Engineer: The target is the IclR family transcriptional regulator C-terminal domain-containing protein from Rhodococcus opacus.

Target sequence: MVQIERMDSHQAVRTFIKVGSTWQLPHTSGGMAIMARLPDDEVDRILSNPIQQLTPQTDTDPESIRMKIEEIRRVGYAVNVNQNRMGVCAVGAAVLGEGGCPVGGIGISMPETRFDEHRVPWWGKQVSDTAANVSSLL

Starting minibinder: MIKVDKASIDGNTIKITISNDDGDEVEGEIALGDADTDFSVADVKDLSDDDDDDKVLTLEFTPPNSDEPITLTIELRAAR

Predicted structure:
């Protein structure tokens, strides 16, 4: 067992997130999970903008994305395969603040070579449970 | 404020302890499946970004003999 305790490391942890596309909605699993917690009129507003094709597999069809949002609402987590970068797969869930408003996300990403489709519900449950636990601190 | 107090990997399970300023704590566990990663967490990489005014926590867990990390991200907008 390896256990890492780093007081300085948790202050320095980061991810690459660009302003205006930090939660590239819908290109990231966290972003898709956030959209699934928004009212439909907000989702419609977001999807009224053109969706940038970042990979050959990026879903740029608003109706397809709406269908995925309904699935996320049902199961509690989002799955993104090759949507932001080829070879990267992710599972994410929304962190909810006051009134159930999405204020962030939690996700795990991995190389496609480690991504086992049959484990997705298992990863999804754990990520969504973790997101709920974080939400309870808010 | 949310902070990560402890992060570890036990076998193939990522474990984190997260707290707020009131001293409340929660735990998260994410099992990755395969059992051959007992020491991979020893190579945790910090990915902080000075220009990000959102609260972003990113931990990269690199398995041994691999340059392809598994990444855990927790991101909150400044809405607390």
């Amino acid at each position: 067992m390896v256990q890492i305790e780093r007081m300085d490391s948790h202050q320095a942890v980061r991810t690459f997130i660009k302003v205006g596309s930090t939660w590239q909605l819908p290109h990231t699993s966290g972003g898709m999970a956030i959209m699934a917690r928004l009212p439909d009129d907000e989702v419609d507003r977001i999807l009224s903008n053109p969706i940038q094709q970042l990979t050959p597999q990026t879903d740029t069809d608003p109706e397809s994305i709406r269908m995925k949002i309904e699935e996320i609402r049902r199961v509690g987590y989002a799955v993104n395969v090759n949507q932001n970068r080829m070879g990267v797969c992710a599972v994410g869930a929304a962190v909810l603040g006051e009134g159930g408003c999405p204020v962030g996300g939690i996700g795990i990403s991995m190389p496609e070579t480690r991504f086992d489709e049959h484990r997705v519900p298992w990863w999804g449950k754990q990520v969504s449970d973790t997101a709920a636990n974080v939400s309870s601190l808010l | 404020m949310i902070k990560v107090d402890k992060a570890s990997i036990d076998g193939n399970t990522i474990k984190i302890t997260i707290s707020n300023d009131d001293g409340d704590e929660v735990e998260g566990e994410i099992a990755l499946g395969d059992a051959d990663t007992d020491f991979s967490v020893a190579d945790v990489k910090d990915l902080s970004d000075d220009d990000d005014d959102d609260k972003v926590l990113t931990l990269e867990f690199t398995p041994p003999n691999s340059d392809e990390p598994i990444t855990l991200t927790i991101e909150l907008r400044a809405a607390r």

Analyst: All structures and binding changes here are computed predictions, not laboratory measurements.

Engineer: With binder substitutions Gly28 to His and Arg80 to Asn, is binding stronger or weaker?

Analyst: Weaker, as modelled. In strand 3, His28 adds hydrogen bonds to target Thr130 and Asn133, but the binder shifts, losing backbone hydrogen bonds to target Asn133 and Trp123. Glycine may allow a closer fit. Position 80 makes no lasting contact either way.

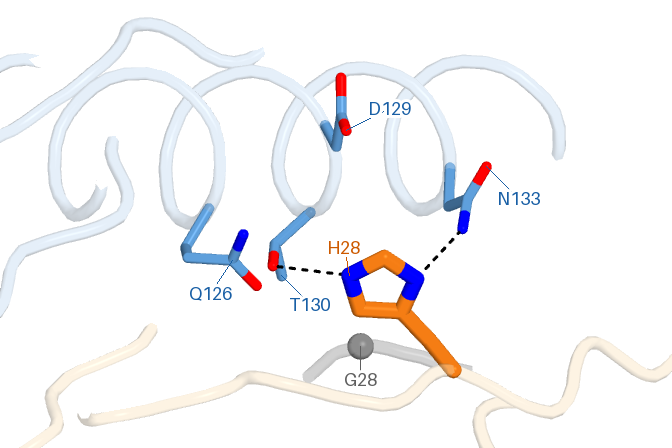
Gly28 to His near target Thr130 and Asn133, with old side chains gray, new ones orange and target residues blue. Here and below, any dashes link polar atoms that lie close in one sampled model; a bond that most other predictions lack is treated as absent in the text.

Engineer: Should we expect improvement from Val26 to Ile, Ile30 to Gln and Arg77 to Phe?

Analyst: No, expect a steep decline, with no reliable placement. Binder Ile30 rested against target Ile108 and Val127, a greasy patch that probably suits glutamine poorly, though the other substitutions may contribute.

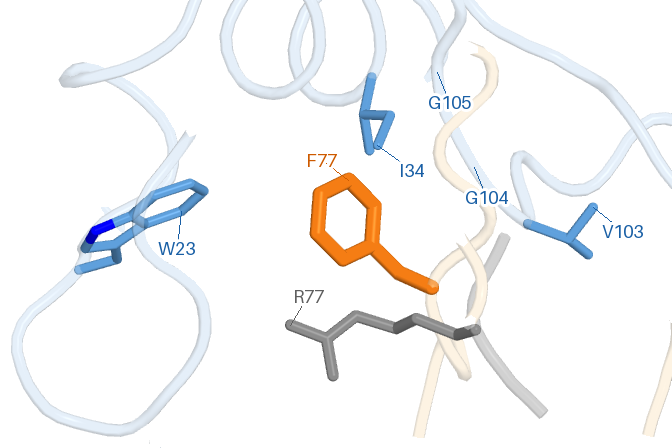
Arg77 to Phe, with target Trp23 and Val103.

Engineer: Do Lys3 to Glu, Ile9 to Glu and Ser48 to Met disrupt association?

Analyst: Yes, predicted association is severely disrupted. None of these positions steadily touched the target, so contacts don't explain it. New acidic residues in strand 1 might disturb the fold.

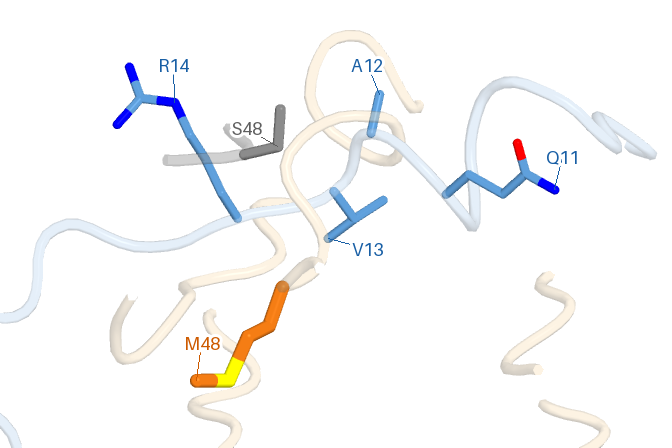
Ser48 to Met overlaid on the earlier pose, near target Val13 and Arg14.

Engineer: Do Thr58 to Tyr, Thr71 to Leu and Thr73 to His help or hurt?

Analyst: Neither, by prediction, so the starting sequence remains the working design. In strand 6, positions 71 and 73 still pair with target Ser109 and Gly107 through backbone atoms, which may explain the tolerance. Position 58 stays off the interface.

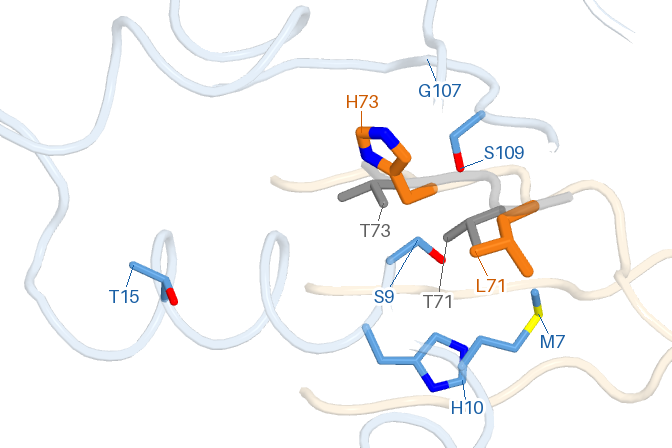
Thr71 to Leu and Thr73 to His, with target Gly107 and Ser109.

Engineer: Estimate whether Ile2 to Ala, Gly33 to Glu and Glu75 to Asp improve, impair or maintain binding.

Analyst: They likely improve predicted binding, and this mutant becomes the working design. Loop residue Glu33 forms salt bridges with target Arg114 and Arg119, which glycine cannot. The shorter Asp75 hydrogen-bonds to target Thr22 instead of Trp23. These changes plausibly outweigh Ala2's lost packing against target Leu137 and Leu138.

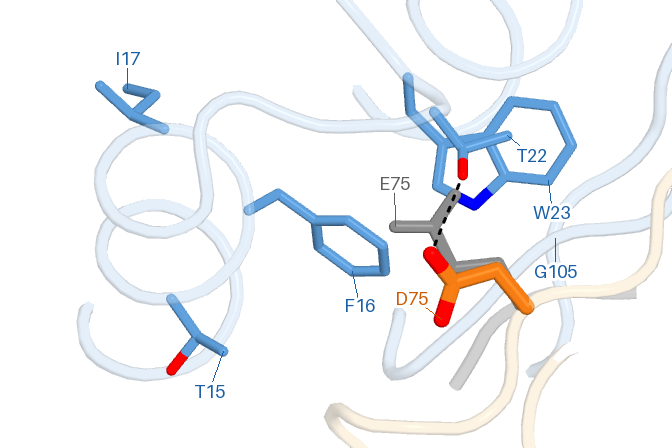
Glu75 to Asp, with target Thr22 and Trp23.

Engineer: True or false: with Leu72 to Ile, Leu76 to Ser and Ala79 to His, the mutant binds less tightly than the working design.

Analyst: True, far less tightly in the prediction, which finds no convincing pose. Binder Leu76 nestled against target Val95 and Val134, and binder Ala79 against target Val103 and Leu138. Polar replacements probably suit those hydrophobic surfaces badly.

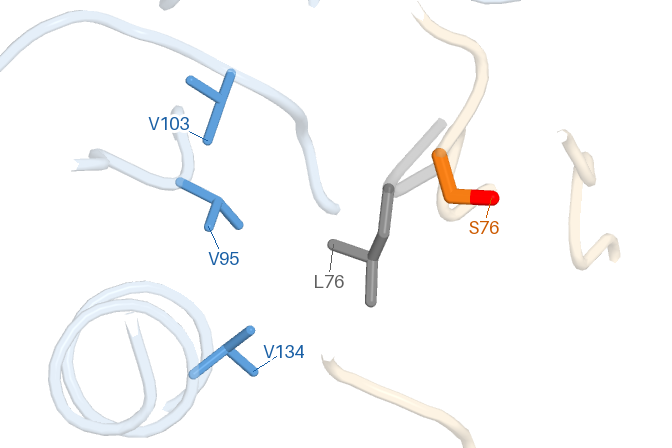
Leu76 to Ser overlaid on the earlier pose, near target Val95 and Val134.

Engineer: Would Asn20 to Ala, Glu27 to Asp and Phe39 to Leu give a stronger or weaker binder?

Analyst: Much weaker, as computed, and its placement is uncertain. Alanine cannot reproduce Asn20's hydrogen bond to the target Leu137 backbone, and leucine lacks the ring Phe39 offered target Arg114. Either could matter.

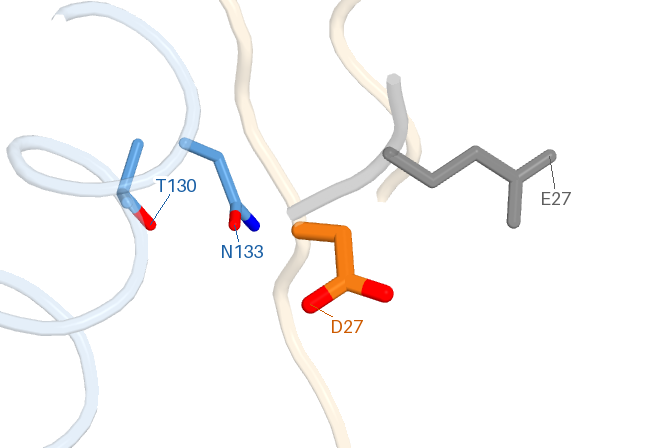
Glu27 to Asp, with target Thr130 and Asn133.

Engineer: If we introduce Asp24 to Phe, Gly28 to Ser and Ile70 to Arg, should the binder improve?

Analyst: No, expect a large decline, without a dependable pose. Binder Ile70 lay against target Arg114, so arginine there may bring like charges together. The other positions only grazed the target.

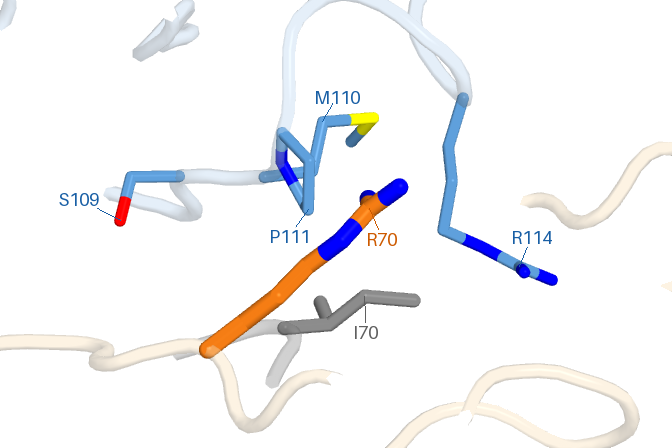
Ile70 to Arg overlaid on the earlier pose, near target Pro111 and Arg114.

Engineer: Do Glu33 to His and Ile74 to Leu disrupt association?

Analyst: Yes, badly, with no credible complex predicted. Histidine lacks the negative charge that paired with target Arg114 and Arg119, while leucine reshapes the side chain that met target Ile106. Their effects can't be separated.

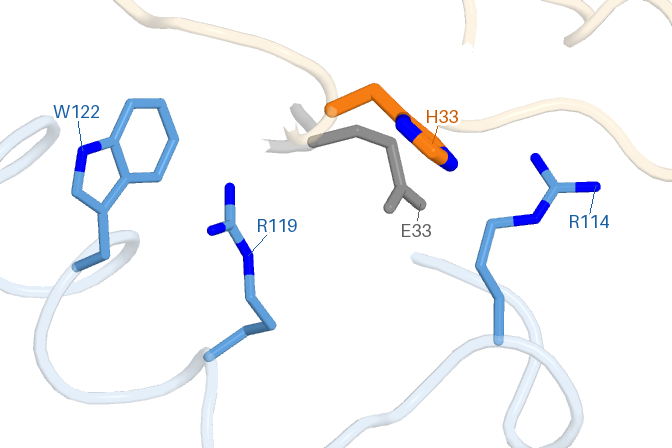
Glu33 to His, with target Arg114 and Arg119.

Engineer: Do Ile30 to Tyr, Ala31 to Tyr and Thr37 to Glu help or hurt?

Analyst: They hurt predicted binding. Tyr30 leaves target Ile108 for Gln126, Val127 and Thr130. Tyr31 keeps alanine's contacts, and Glu37 holds none. Binder Glu33 loses its bridge to target Arg119, suggesting the bulky rings displace the neighboring loop.

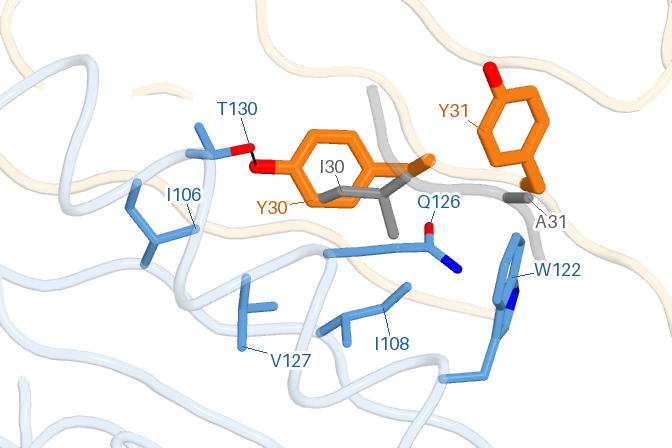
Ile30 to Tyr and Ala31 to Tyr, with target Ile108, Trp122 and Thr130.

Engineer: What is your estimate for Asp24 to Ala, Glu25 to Lys and Pro69 to Met?

Analyst: They are expected to impair binding. Before and after, positions 24 and 25 only brush target Leu137, and position 69 skims target Ser109 to Pro111. The contacts offer no clear cause.

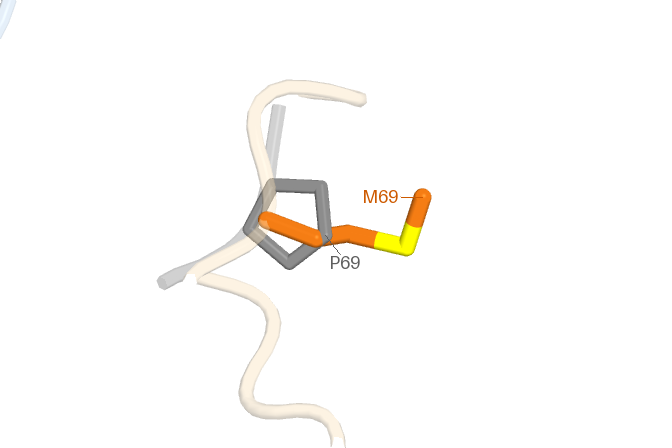
Pro69 to Met, with no target residue close enough to draw.

Engineer: True or false: Glu29 to Met, Thr71 to Asn and Leu76 to Val loosen binding.

Analyst: True, predicted binding falls sharply, leaving no trustworthy pose. Valine is hydrophobic but may be too short to reach target Val95 and Val134 as Leu76 did. Asparagine may also favor strand 6's shape less than threonine.

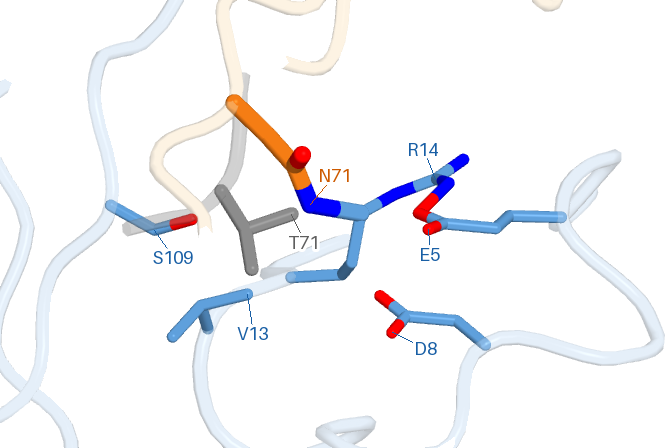
Thr71 to Asn, with target Arg14 and Ser109.

Engineer: Stronger or weaker with Glu33 to Ser, Glu68 to Ser and Ala78 to Gly?

Analyst: Weaker, as modelled. Ser33 gives up the salt bridges to target Arg114 and Arg119, a plausible cost. Ser68 still meets target Pro111, while Gly78 trades packing against target Thr15 and Val103 for a backbone hydrogen bond to the latter.

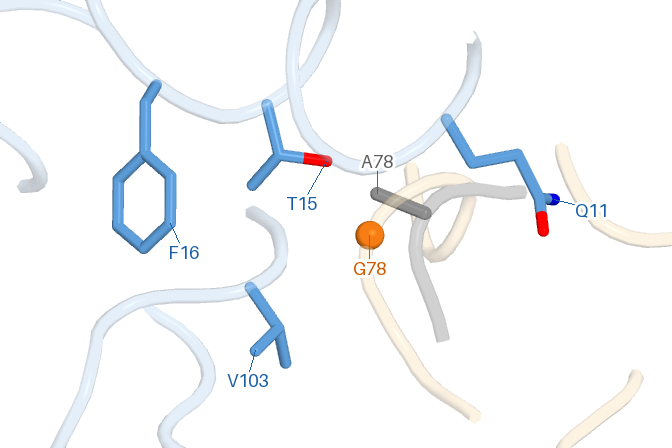
Ala78 to Gly, with target Thr15 and Val103.

Engineer: Should we expect a gain from Asp24 to Met and Asp75 to Met?

Analyst: No, expect a large decline. Met75 keeps its backbone pairing and lies against target Phe16 and Trp23, but loses the hydrogen bond to target Thr22. Position 24 stays peripheral, so that polar contact seems the likelier cause.

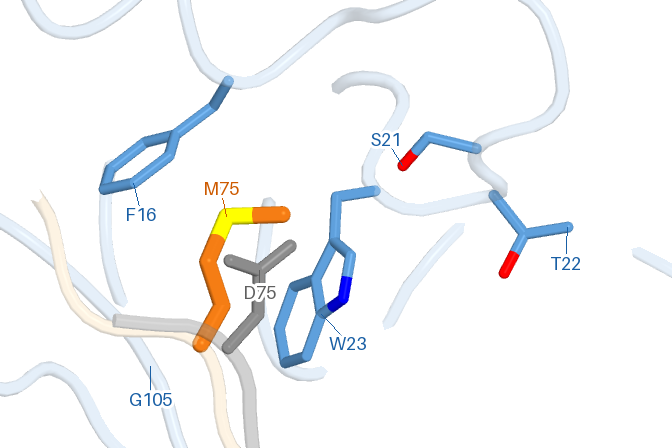
Asp75 to Met, with target Phe16, Thr22 and Trp23.

Engineer: Do Asn20 to Tyr, Glu29 to Tyr and Asp75 to Met disrupt association?

Analyst: Yes, severely, and the predicted placement is unreliable. The side chains that hydrogen-bonded to target Thr22 and the target Leu137 backbone are both replaced, possibly loosening the binder at each site.

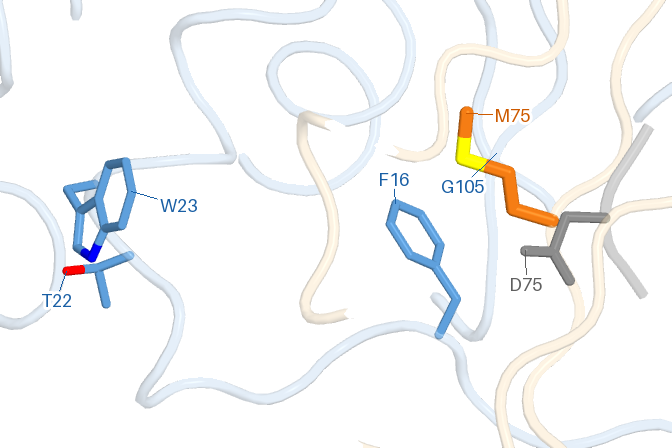
Asp75 to Met, with target Thr22, Trp23 and Gly105.

Engineer: Do Ala2 to Leu, Asp34 to Pro and Ser66 to Thr help or hurt?

Analyst: They help predicted binding, and all join the working design. Leu2 restores hydrophobic packing with target Leu137 and Leu138. Pro34 settles against target Arg119 and Trp122, which aspartate only skimmed, and may stiffen the loop. Thr66 makes no stable contact.

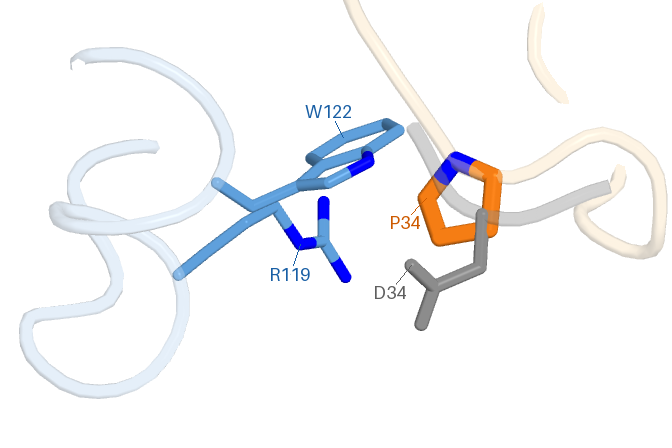
Asp34 to Pro, with target Arg119 and Trp122.

Engineer: Estimate the effect of Ile18 to Leu, Gly28 to Lys and Arg77 to Thr.

Analyst: They likely impair modelled binding greatly. Leu18 keeps its partners, but Thr77 loses target Val19. Lys28 reaches target Asn133 while the pose shifts and binder Ile30 leaves target Ile108. Every mutant replacing Gly28 so far declines, suggesting little room there, though none isolates it.

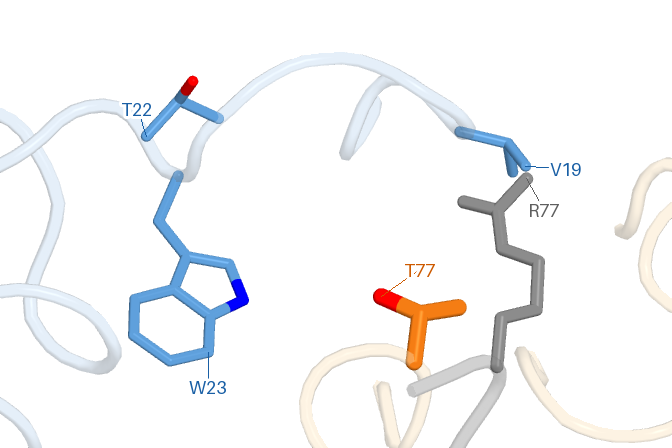
Arg77 to Thr, with target Val19 and Trp23.

Engineer: True or false: Leu76 to Gln, Arg77 to His and Ala79 to Leu weaken binding.

Analyst: True, predicted binding is far weaker, with no settled pose. Glutamine puts a polar group where Leu76 met target Val95, and Leu79 may crowd the backbone pairing with target Val103.

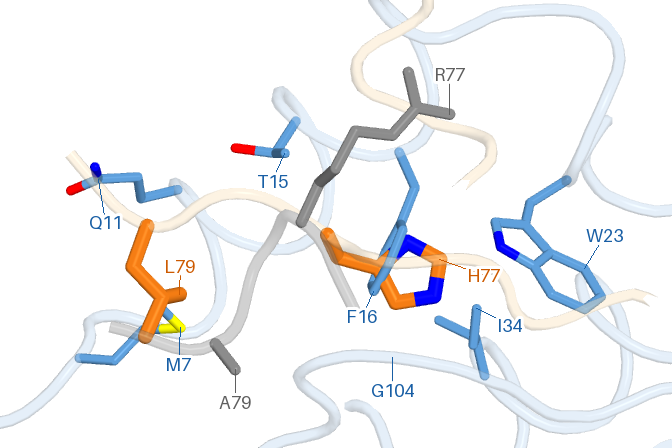
Arg77 to His and Ala79 to Leu overlaid on the earlier pose, near target Phe16 and Trp23.

Engineer: Would Asp51 to Glu and Arg80 to Asn make a stronger or weaker binder?

Analyst: Stronger, as predicted, so both are kept. Loop position 51 stays off the interface, and Asn80 drops arginine's contacts with target Glu5 and Met7. The contacts don't explain the gain.

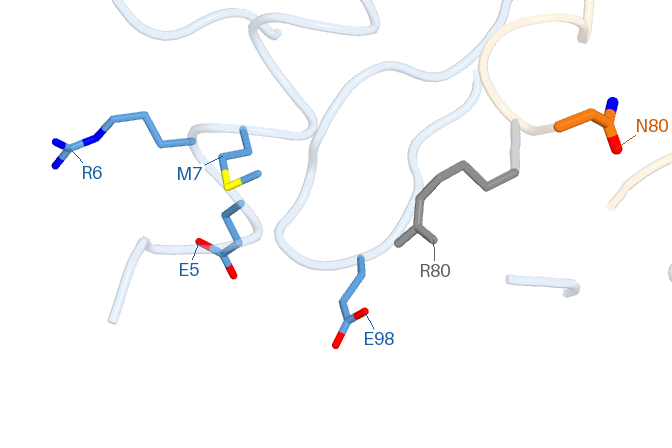
Arg80 to Asn, with target Glu5 and Met7.

Engineer: Which design is best overall?

Analyst: That last mutant, predicted to bind far better than the start, with a confidently modelled interface. It carries Leu2, Glu33, Pro34, Glu51, Thr66, Asp75 and Asn80.

Final sequence: MLKVDKASIDGNTIKITISNDDGDEVEGEIALEPADTDFSVADVKDLSDDEDDDKVLTLEFTPPNTDEPITLTIDLRAAN

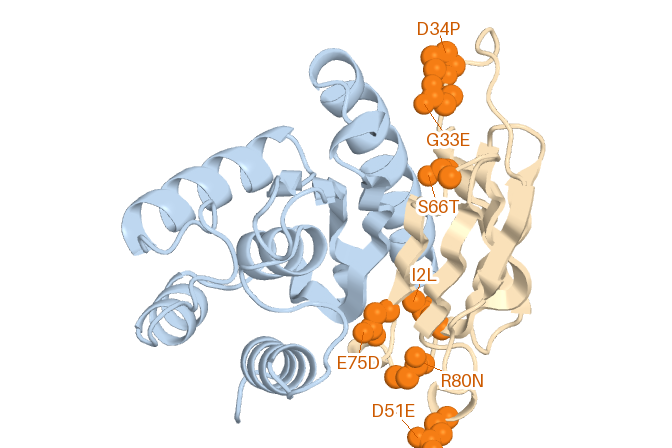
The final complex, with the target pale blue, the binder pale orange and side chains differing from the start as orange spheres.

Engineer: What does this target want from a binder?

Analyst: The predictions favor a strand whose positions 71, 73 and 75 pair with the backbone of target Ser109, Gly107 and Gly105. Around it, they favor hydrophobic binder residues: Ile30, Ile74, Leu76 and Leu2, meeting target Ile108, Ile106, Val95 and Leu137 respectively. The preferred polar contacts are acidic Glu33, beside Pro34, facing target Arg114 and Arg119, short Asp75 facing target Thr22, and Asn20 reaching the target Leu137 backbone.

Because substitutions come in groups, individual preferences remain inferences. Still, the predictions argue against replacing binder Gly28, putting polar or bulky residues at 30, shortening Leu76 or making it polar, adding positive charge at 70, and removing the acids at 33 and 75.